# Nanobody substitutions at the surface of a Legionellales Smr domain-containing protein

The nanobody (VHH) described here covers a mixed surface on an Smr domain-containing protein from a Legionellales bacterium: an acidic N-terminal loop, a short strand leading into a proline-containing loop, and the end of a helix. All structures and binding effects below are inferred by computation, and none has been measured.

Target sequence, possibly one domain of the protein: MNYEYEETVGNNETFNVRKPGVTQNQMRHLKQSKNHHIIDLHGLKFTEAKLALDQAISGKFKILKIIHGKGYHSEDMKPVLKNMVFHDLSDHPKVIAFCSAKPNDGGVGATYVLLKGGS

Starting nanobody: DVQLVESGGGLVQAGGSLRVSCAASGRIFSRYAMGWFRQAPGKEREFVAAITRRYGVPYYADSVKGRFTISRDSAKNTVYLQMNSLKPEDTAVYYCAAGRAISSFDSDDQEKVKYWGQGTQVTVSS

Structure prediction before any mutation:
């Protein structure tokens, strides 16, 4: 239900989301971190990917890298996992910021995430 | 045509309370995060509060945190802003806004807002 009502993100869309109250320094540290905990959703079915994302957000690590791909090899060229990641991160109370990975670190096919408590 | 309609603005004494409402079409309400901006005379429009679509997570500007409460009523497709402990500096036109996600509610990049209401005047007398 919620999936059908969500506005779909672009295959090449760059994320740069700093939720209210997050400082520029926190965002800079997220973008420059070398210590992302990596969660690879690539190749998982939607339900498996959703569960893995939920578990990662509920876990102990506060700086994540979510690999989800761009959707060019999916049915109908739709970025199903990328879209799920964007909307789940945007809505989740523990997520305070997220942005696309550096070009040499996955680009728009991966997302760096900062969770509450991850100064 | 689909639109956002604010109501509940008016004149209130400092220290008082006022509730503003924003009625949205069901399609806007179900698809978008919703929130409020305000514009005082001679100032730029600024973010006040927003509430996410799925989990109903509220976010507030520092200047209103602890005094204002944003909420949503799915039965009425309506978002409310309860404003308590009002101050003269809260005097402004309050605009309802809707956007794809919480990232749309950024004072410095308001182009991400998809829908704006017409505004409702809130005036706080000393």
């Amino acid at each position: 239900m919620n999936y059908e009502y969500e506005e779909t993100v672009g295959n090449n869309e760059t994320f740069n989301v700093r939720k209210p109250g997050v400082t520029q320094n926190q965002m800079r540290h997220l973008k420059q971190s070398k210590n992302h905990h990596i969660i690879d959703l690539h190749g998982l079915k939607f339900t498996e990917a959703k569960l893995a994302l939920d578990q990662a957000i509920s876990g102990k690590f506060k700086i994540l890298k979510i690999i989800h791909g761009k959707g060019y090899h999916s049915e109908d060229m739709k970025p199903v996992l990328k879209n799920m990641v964007f909307h789940d991160l945007s809505d989740h109370p523990k997520v305070i910021a997220f942005c696309s990975a550096k070009p040499n670190d996955g680009g728009v096919g991966a997302t760096y995430v900062l969770l509450k408590g991850g100064s | 045509d689909v639109q956002l309609v604010e109501s509940g603005g008016g004149l209130v004494q400092a220290g008082g309370s006022l509730r503003v409402s924003c009625a949205a079409s069901g399609r806007i309400f179900s698809r978008y995060a919703m929130g409020w901006f305000r514009q005082a005379p001679g100032k730029e429009r600024e973010f006040v509060a927003a509430i996410t679509r799925r989990y109903g997570v509220p976010y507030y500007a520092d200047s209103v945190k602890g005094r204002f409460t944003i909420s949503r009523d799915s039965a009425k497709n309506t978002v409310y802003l309860q404003m308590n402990s009002l101050k003269p500096e809260d005097t402004a036109v309050y605009y309802c806004a809707a956007g794809r996600a919480i990232s749309s509610f950024d004072s410095d990049d308001q182009e991400k807002v998809k829908y704006w209401g017409q505004g409702t005047q809130v005036t706080v007398s000393s």

Residues are numbered sequentially along each chain, without an antibody numbering scheme. Each variant is made from and compared with the reference, the best design up to that point.

## R54V

Arg54 in the binder's CDR2 forms salt bridges with target Glu6 and Asp88, lies near the like-charged Lys50, and meets Asp91 through packing and a backbone hydrogen bond. Valine here is favored by the calculation, and the variant becomes the reference.

Val54 keeps the Asp91 contacts and also packs against target Met1. Relief from repulsion by Lys50, together with a compact fit, may outweigh the lost salt bridges.

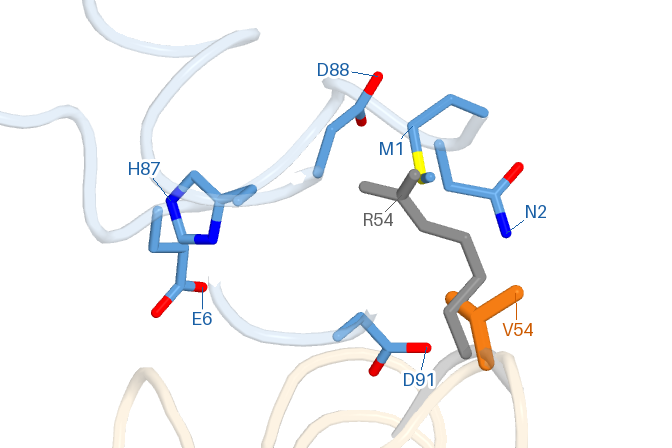
R54V near target Met1, Glu6, Asp88 and Asp91, with the old side chain gray, the new one orange and target residues blue. Dashes in these pictures mark polar contacts in a single prediction; the text counts only contacts that most of the models share.

## R53D/V54T

In the reference, CDR2 residues Arg53 and Val54 both make backbone hydrogen bonds to target Asp91, and Val54 packs against Met1 and Asp91. The double variant ranks far lower.

It cannot be placed reliably on the target. Aspartate would bring negative charge to an acidic patch, and threonine makes a packing position more polar, but their effects cannot be separated.

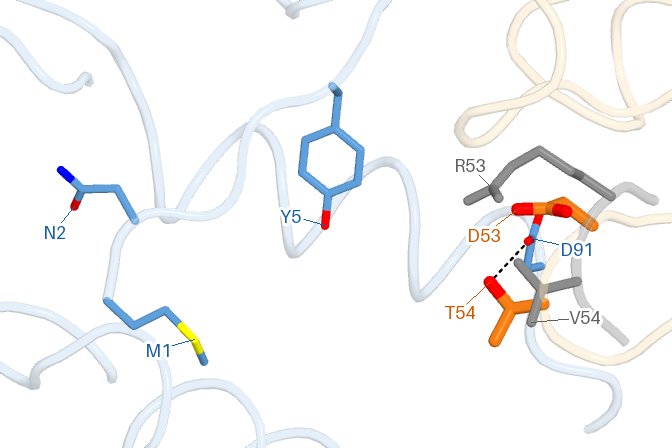
R53D/V54T with target Met1, Asn2, Tyr5 and Asp91.

## Y59L

Binder Tyr59, in CDR2, rests against Lys19 and Pro20 in the loop following the target's strand. With leucine in its place, predicted binding is much weaker.

The model finds no dependable pose. Hydrophobicity alone seems insufficient, perhaps because a flat ring covers proline and the lysine chain better than a shorter, branched group.

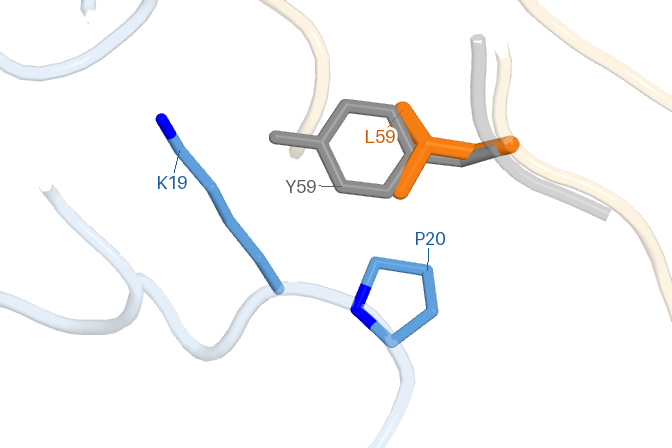
Y59L beside target Lys19 and Pro20.

## Y55D

Tyr55 of CDR2 packs along target Asp91, His92 and Pro93, where the helix gives way to a loop, and its backbone hydrogen-bonds to Asp91. Aspartate is strongly disfavored by the calculation.

The complex becomes uncertain. A short carboxylate side chain probably gives up the packing while being repelled by Asp91.

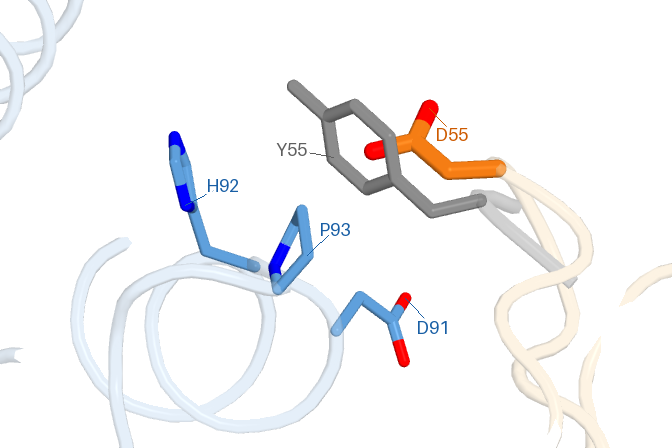
Y55D beside target Asp91, His92 and Pro93.

## Y59D

This substitution puts an acid in place of the binder's Tyr59, which lies against target Lys19 and Pro20. It is expected to reduce affinity greatly.

No convincing binding mode emerges, although aspartate could in principle pair with lysine. As with leucine, loss of the aromatic ring is the likely cause.

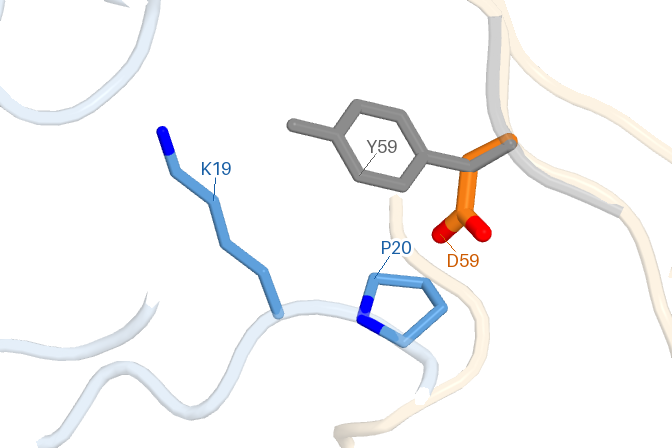
Y59D, laid onto the reference pose, with target Lys19 and Pro20.

## V57M

Val57 in CDR2 makes a nonpolar contact with target Pro93. The methionine variant ranks lower.

Met57 still touches Pro93, so the contacts do not explain the decline. A longer, flexible chain may cost more to order while gaining no new partner.

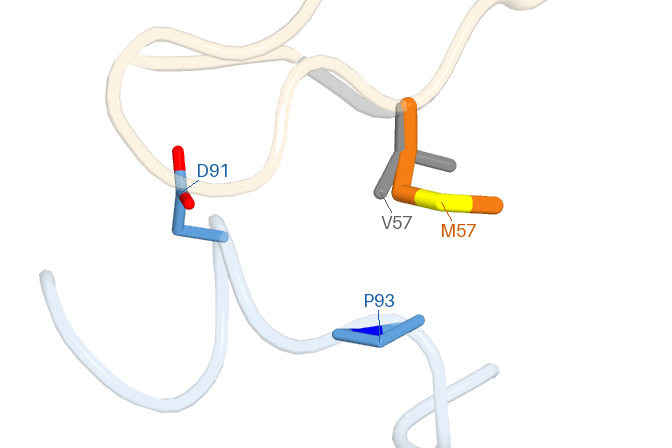
V57M near target Asp91 and Pro93.

## R27Y/R100E

Binder Arg27, in CDR1, has no persistent contact with the target. Arg100, in CDR3, packs against target Glu7, Phe86 and His87 and forms a salt bridge with Glu13. Predicted binding is far weaker with both replaced.

The variant's placement is unresolved. Charge reversal between Glu7 and Glu13 is the more plausible cause, though a contribution from R27Y cannot be excluded.

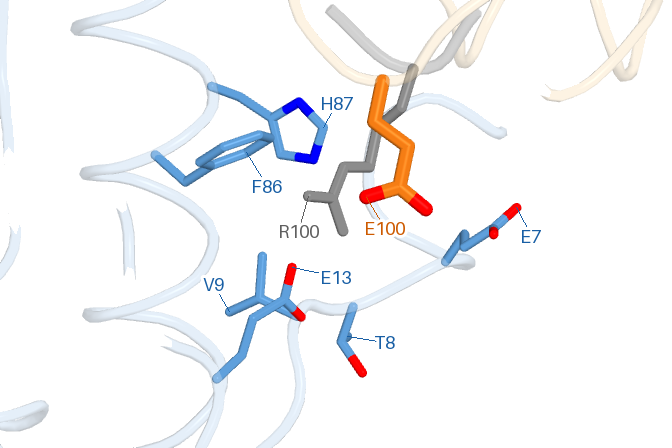
The R100E substitution with target Glu7, Glu13, Phe86 and His87.

## R100P

Here only binder Arg100 changes, the residue that pairs with target Glu13 and lies against Glu7, Phe86 and His87. The calculation disfavors proline by a wide margin.

No trustworthy complex is obtained. Proline, like glutamate, lacks arginine's reach and positive charge, and it may also distort the CDR3 backbone.

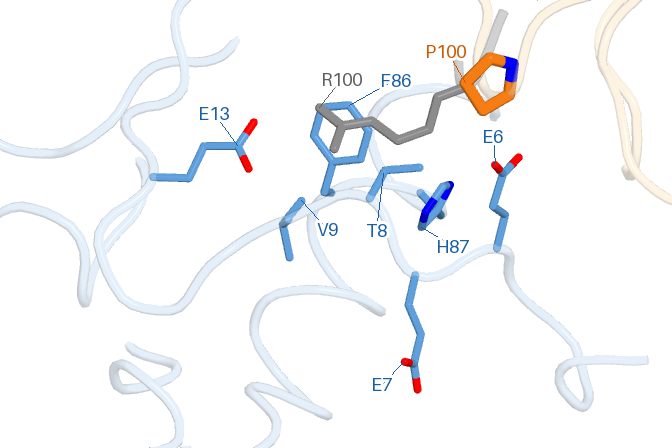
R100P with target Glu7, Glu13, Phe86 and His87.

## T52V

Thr52 of CDR2 packs against target Asp91, and valine exchanges its hydroxyl for a methyl group. A large reduction in affinity is expected.

The model no longer settles on a pose. Since the side chains are nearly the same shape, the hydroxyl probably matters, either as a polar neighbor for Asp91 or as support for the CDR2 loop.

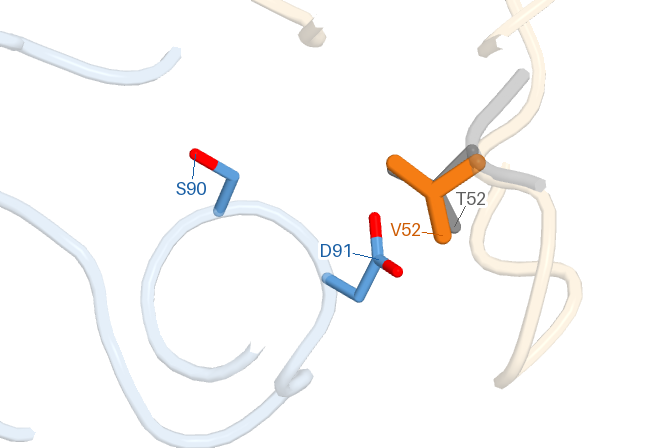
T52V beside target Ser90 and Asp91.

## S103R

Binder Ser103, in CDR3, touches Val17 on the target's strand. With arginine, the design ranks much lower.

Its docking is too uncertain to assign contacts. The added positive charge may be poorly tolerated near target Arg18 and Lys19.

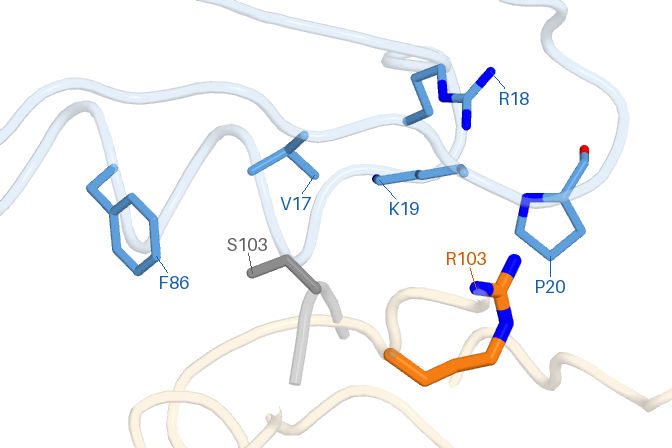
S103R with target Val17, Arg18, Lys19, Pro20 and Phe86.

## Y55R

Arginine replaces binder Tyr55, which contacts target Asp91, His92 and Pro93. Predicted binding is much stronger, and this variant becomes the reference, retaining Val54.

Arg55 keeps the backbone hydrogen bond and the packing on Asp91 and His92, loses the Pro93 contact, and adds a salt bridge to Asp91. Binder Thr52 also gains a hydrogen bond to Asp91. Given the opposite result with aspartate, a long, positive side chain appears to complement this acidic helix end.

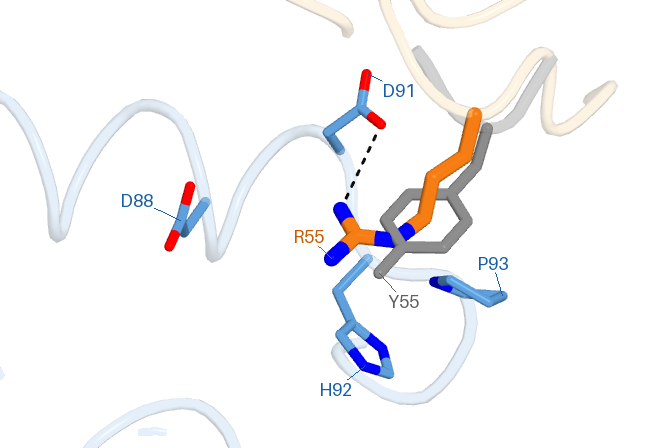
Y55R with target Asp88, Asp91, His92 and Pro93.

## F105L

Phe105 in CDR3 makes no lasting contact with the target. Leucine is disfavored by the calculation.

Leu105 does not engage the target either, leaving the result unexplained by contacts. An effect on the shape of CDR3 is possible.

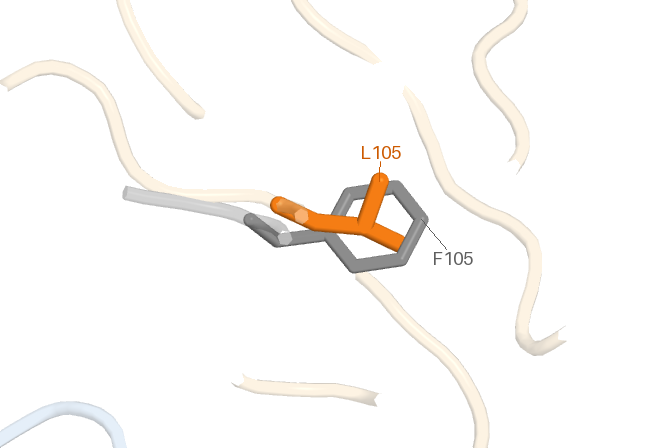
F105L, with no target residue close enough to be drawn.

## S103Y/F105L

This variant combines tyrosine at binder Ser103, which touches target Val17, with leucine at the noncontacting Phe105. The pair is expected to enhance affinity and is carried into the reference.

Tyr103 packs against target Lys19 and Pro20 and hydrogen-bonds to the Ser90 backbone. Leu105 now lies along Arg18, Lys19 and Pro20, with a backbone-to-backbone hydrogen bond to Arg18. Elsewhere, binder Tyr59 gains a hydrogen bond to Lys19, and Ser104 gains one to the Asn16 backbone. Binder Ala101 shifts from Phe86 to Val17, Ile102 leaves Lys19, and Arg55 loses its salt bridge.

CDR3 appears to resettle along the target's strand, helped by a large but uncharged residue at 103. Because F105L alone ranks lower, the gain depends on Tyr103. Whether it also needs Leu105 is unknown, as S103Y is not tested alone.

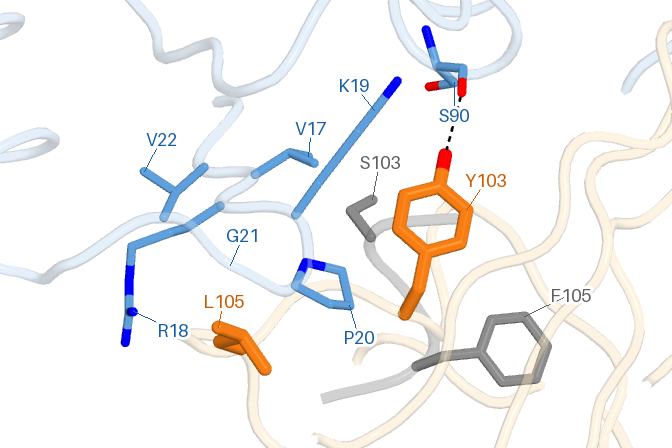
S103Y/F105L, with the previous binder laid onto the new pose, near target Val17, Arg18, Lys19, Pro20 and Ser90.

## S30D

Ser30 of CDR1 hydrogen-bonds to the backbone of target Tyr3. Predicted binding is essentially unchanged with aspartate, and the reference stays as it is.

Asp30 has no stable contact, and the hydrogen bond from binder Ser104 to target Asn16 also disappears. Neither bond seems to be decisive.

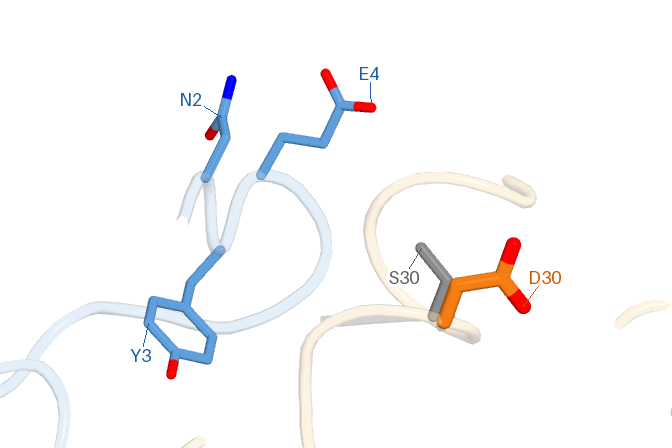
S30D near target Asn2, Tyr3 and Glu4.

## V54Y

Binder Val54 meets target Asp91 through packing and a backbone hydrogen bond. Tyrosine at this position ranks lower and is not retained.

Tyr54 preserves those contacts, but binder Arg53 loses the salt bridge to target Glu6 that it makes in the current reference, and Ser104 loses its bond to Asn16. The ring may disturb neighboring Arg53. Valine outranks both arginine and tyrosine, suggesting a preference for a compact side chain.

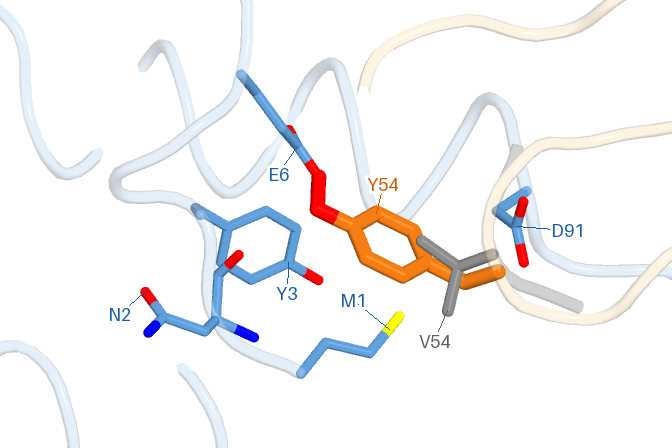
V54Y with target Met1, Tyr3, Glu6 and Asp91.

## The final design

The best design carries R54V/Y55R/S103Y/F105L. It ranks far higher than the starting nanobody, and its interface is predicted with confidence.

Final sequence: DVQLVESGGGLVQAGGSLRVSCAASGRIFSRYAMGWFRQAPGKEREFVAAITRVRGVPYYADSVKGRFTISRDSAKNTVYLQMNSLKPEDTAVYYCAAGRAIYSLDSDDQEKVKYWGQGTQVTVSS

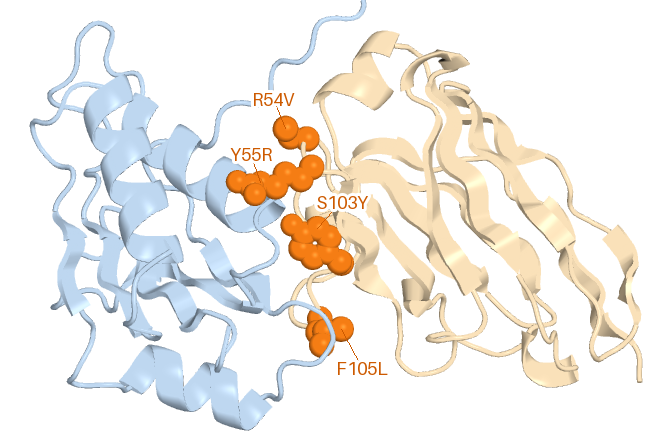
The final complex, with the target pale blue, the binder pale orange and side chains that differ from the start shown as orange spheres.

## What the predictions favor on this target

Target Asp91 anchors CDR2, which surrounds it with hydrogen bonds from the binder's Thr52 and the backbone of residues 53 to 55. The predictions favor a hydroxyl at 52, compact valines at 54 and 57, and arginine at 55. The acidic N-terminal region is matched by positive binder residues: Arg53 at Glu6, Lys114 at Glu7, and Arg100 at Glu13, the last also packing against Phe86 and His87.

The target segment from Asn16 to Pro20 is best served by aromatic packing and backbone hydrogen bonding. Here the calculation favors binder Tyr59, and Tyr103 in combination with Leu105, while binder Asp106 pairs with target Arg18 in the final model.

The predictions argue against acidic binder residues facing the acidic patches, arginine at 103, bulk at 54, methionine at 57, and removal of the Thr52 hydroxyl, the Tyr59 ring or the Arg100 side chain.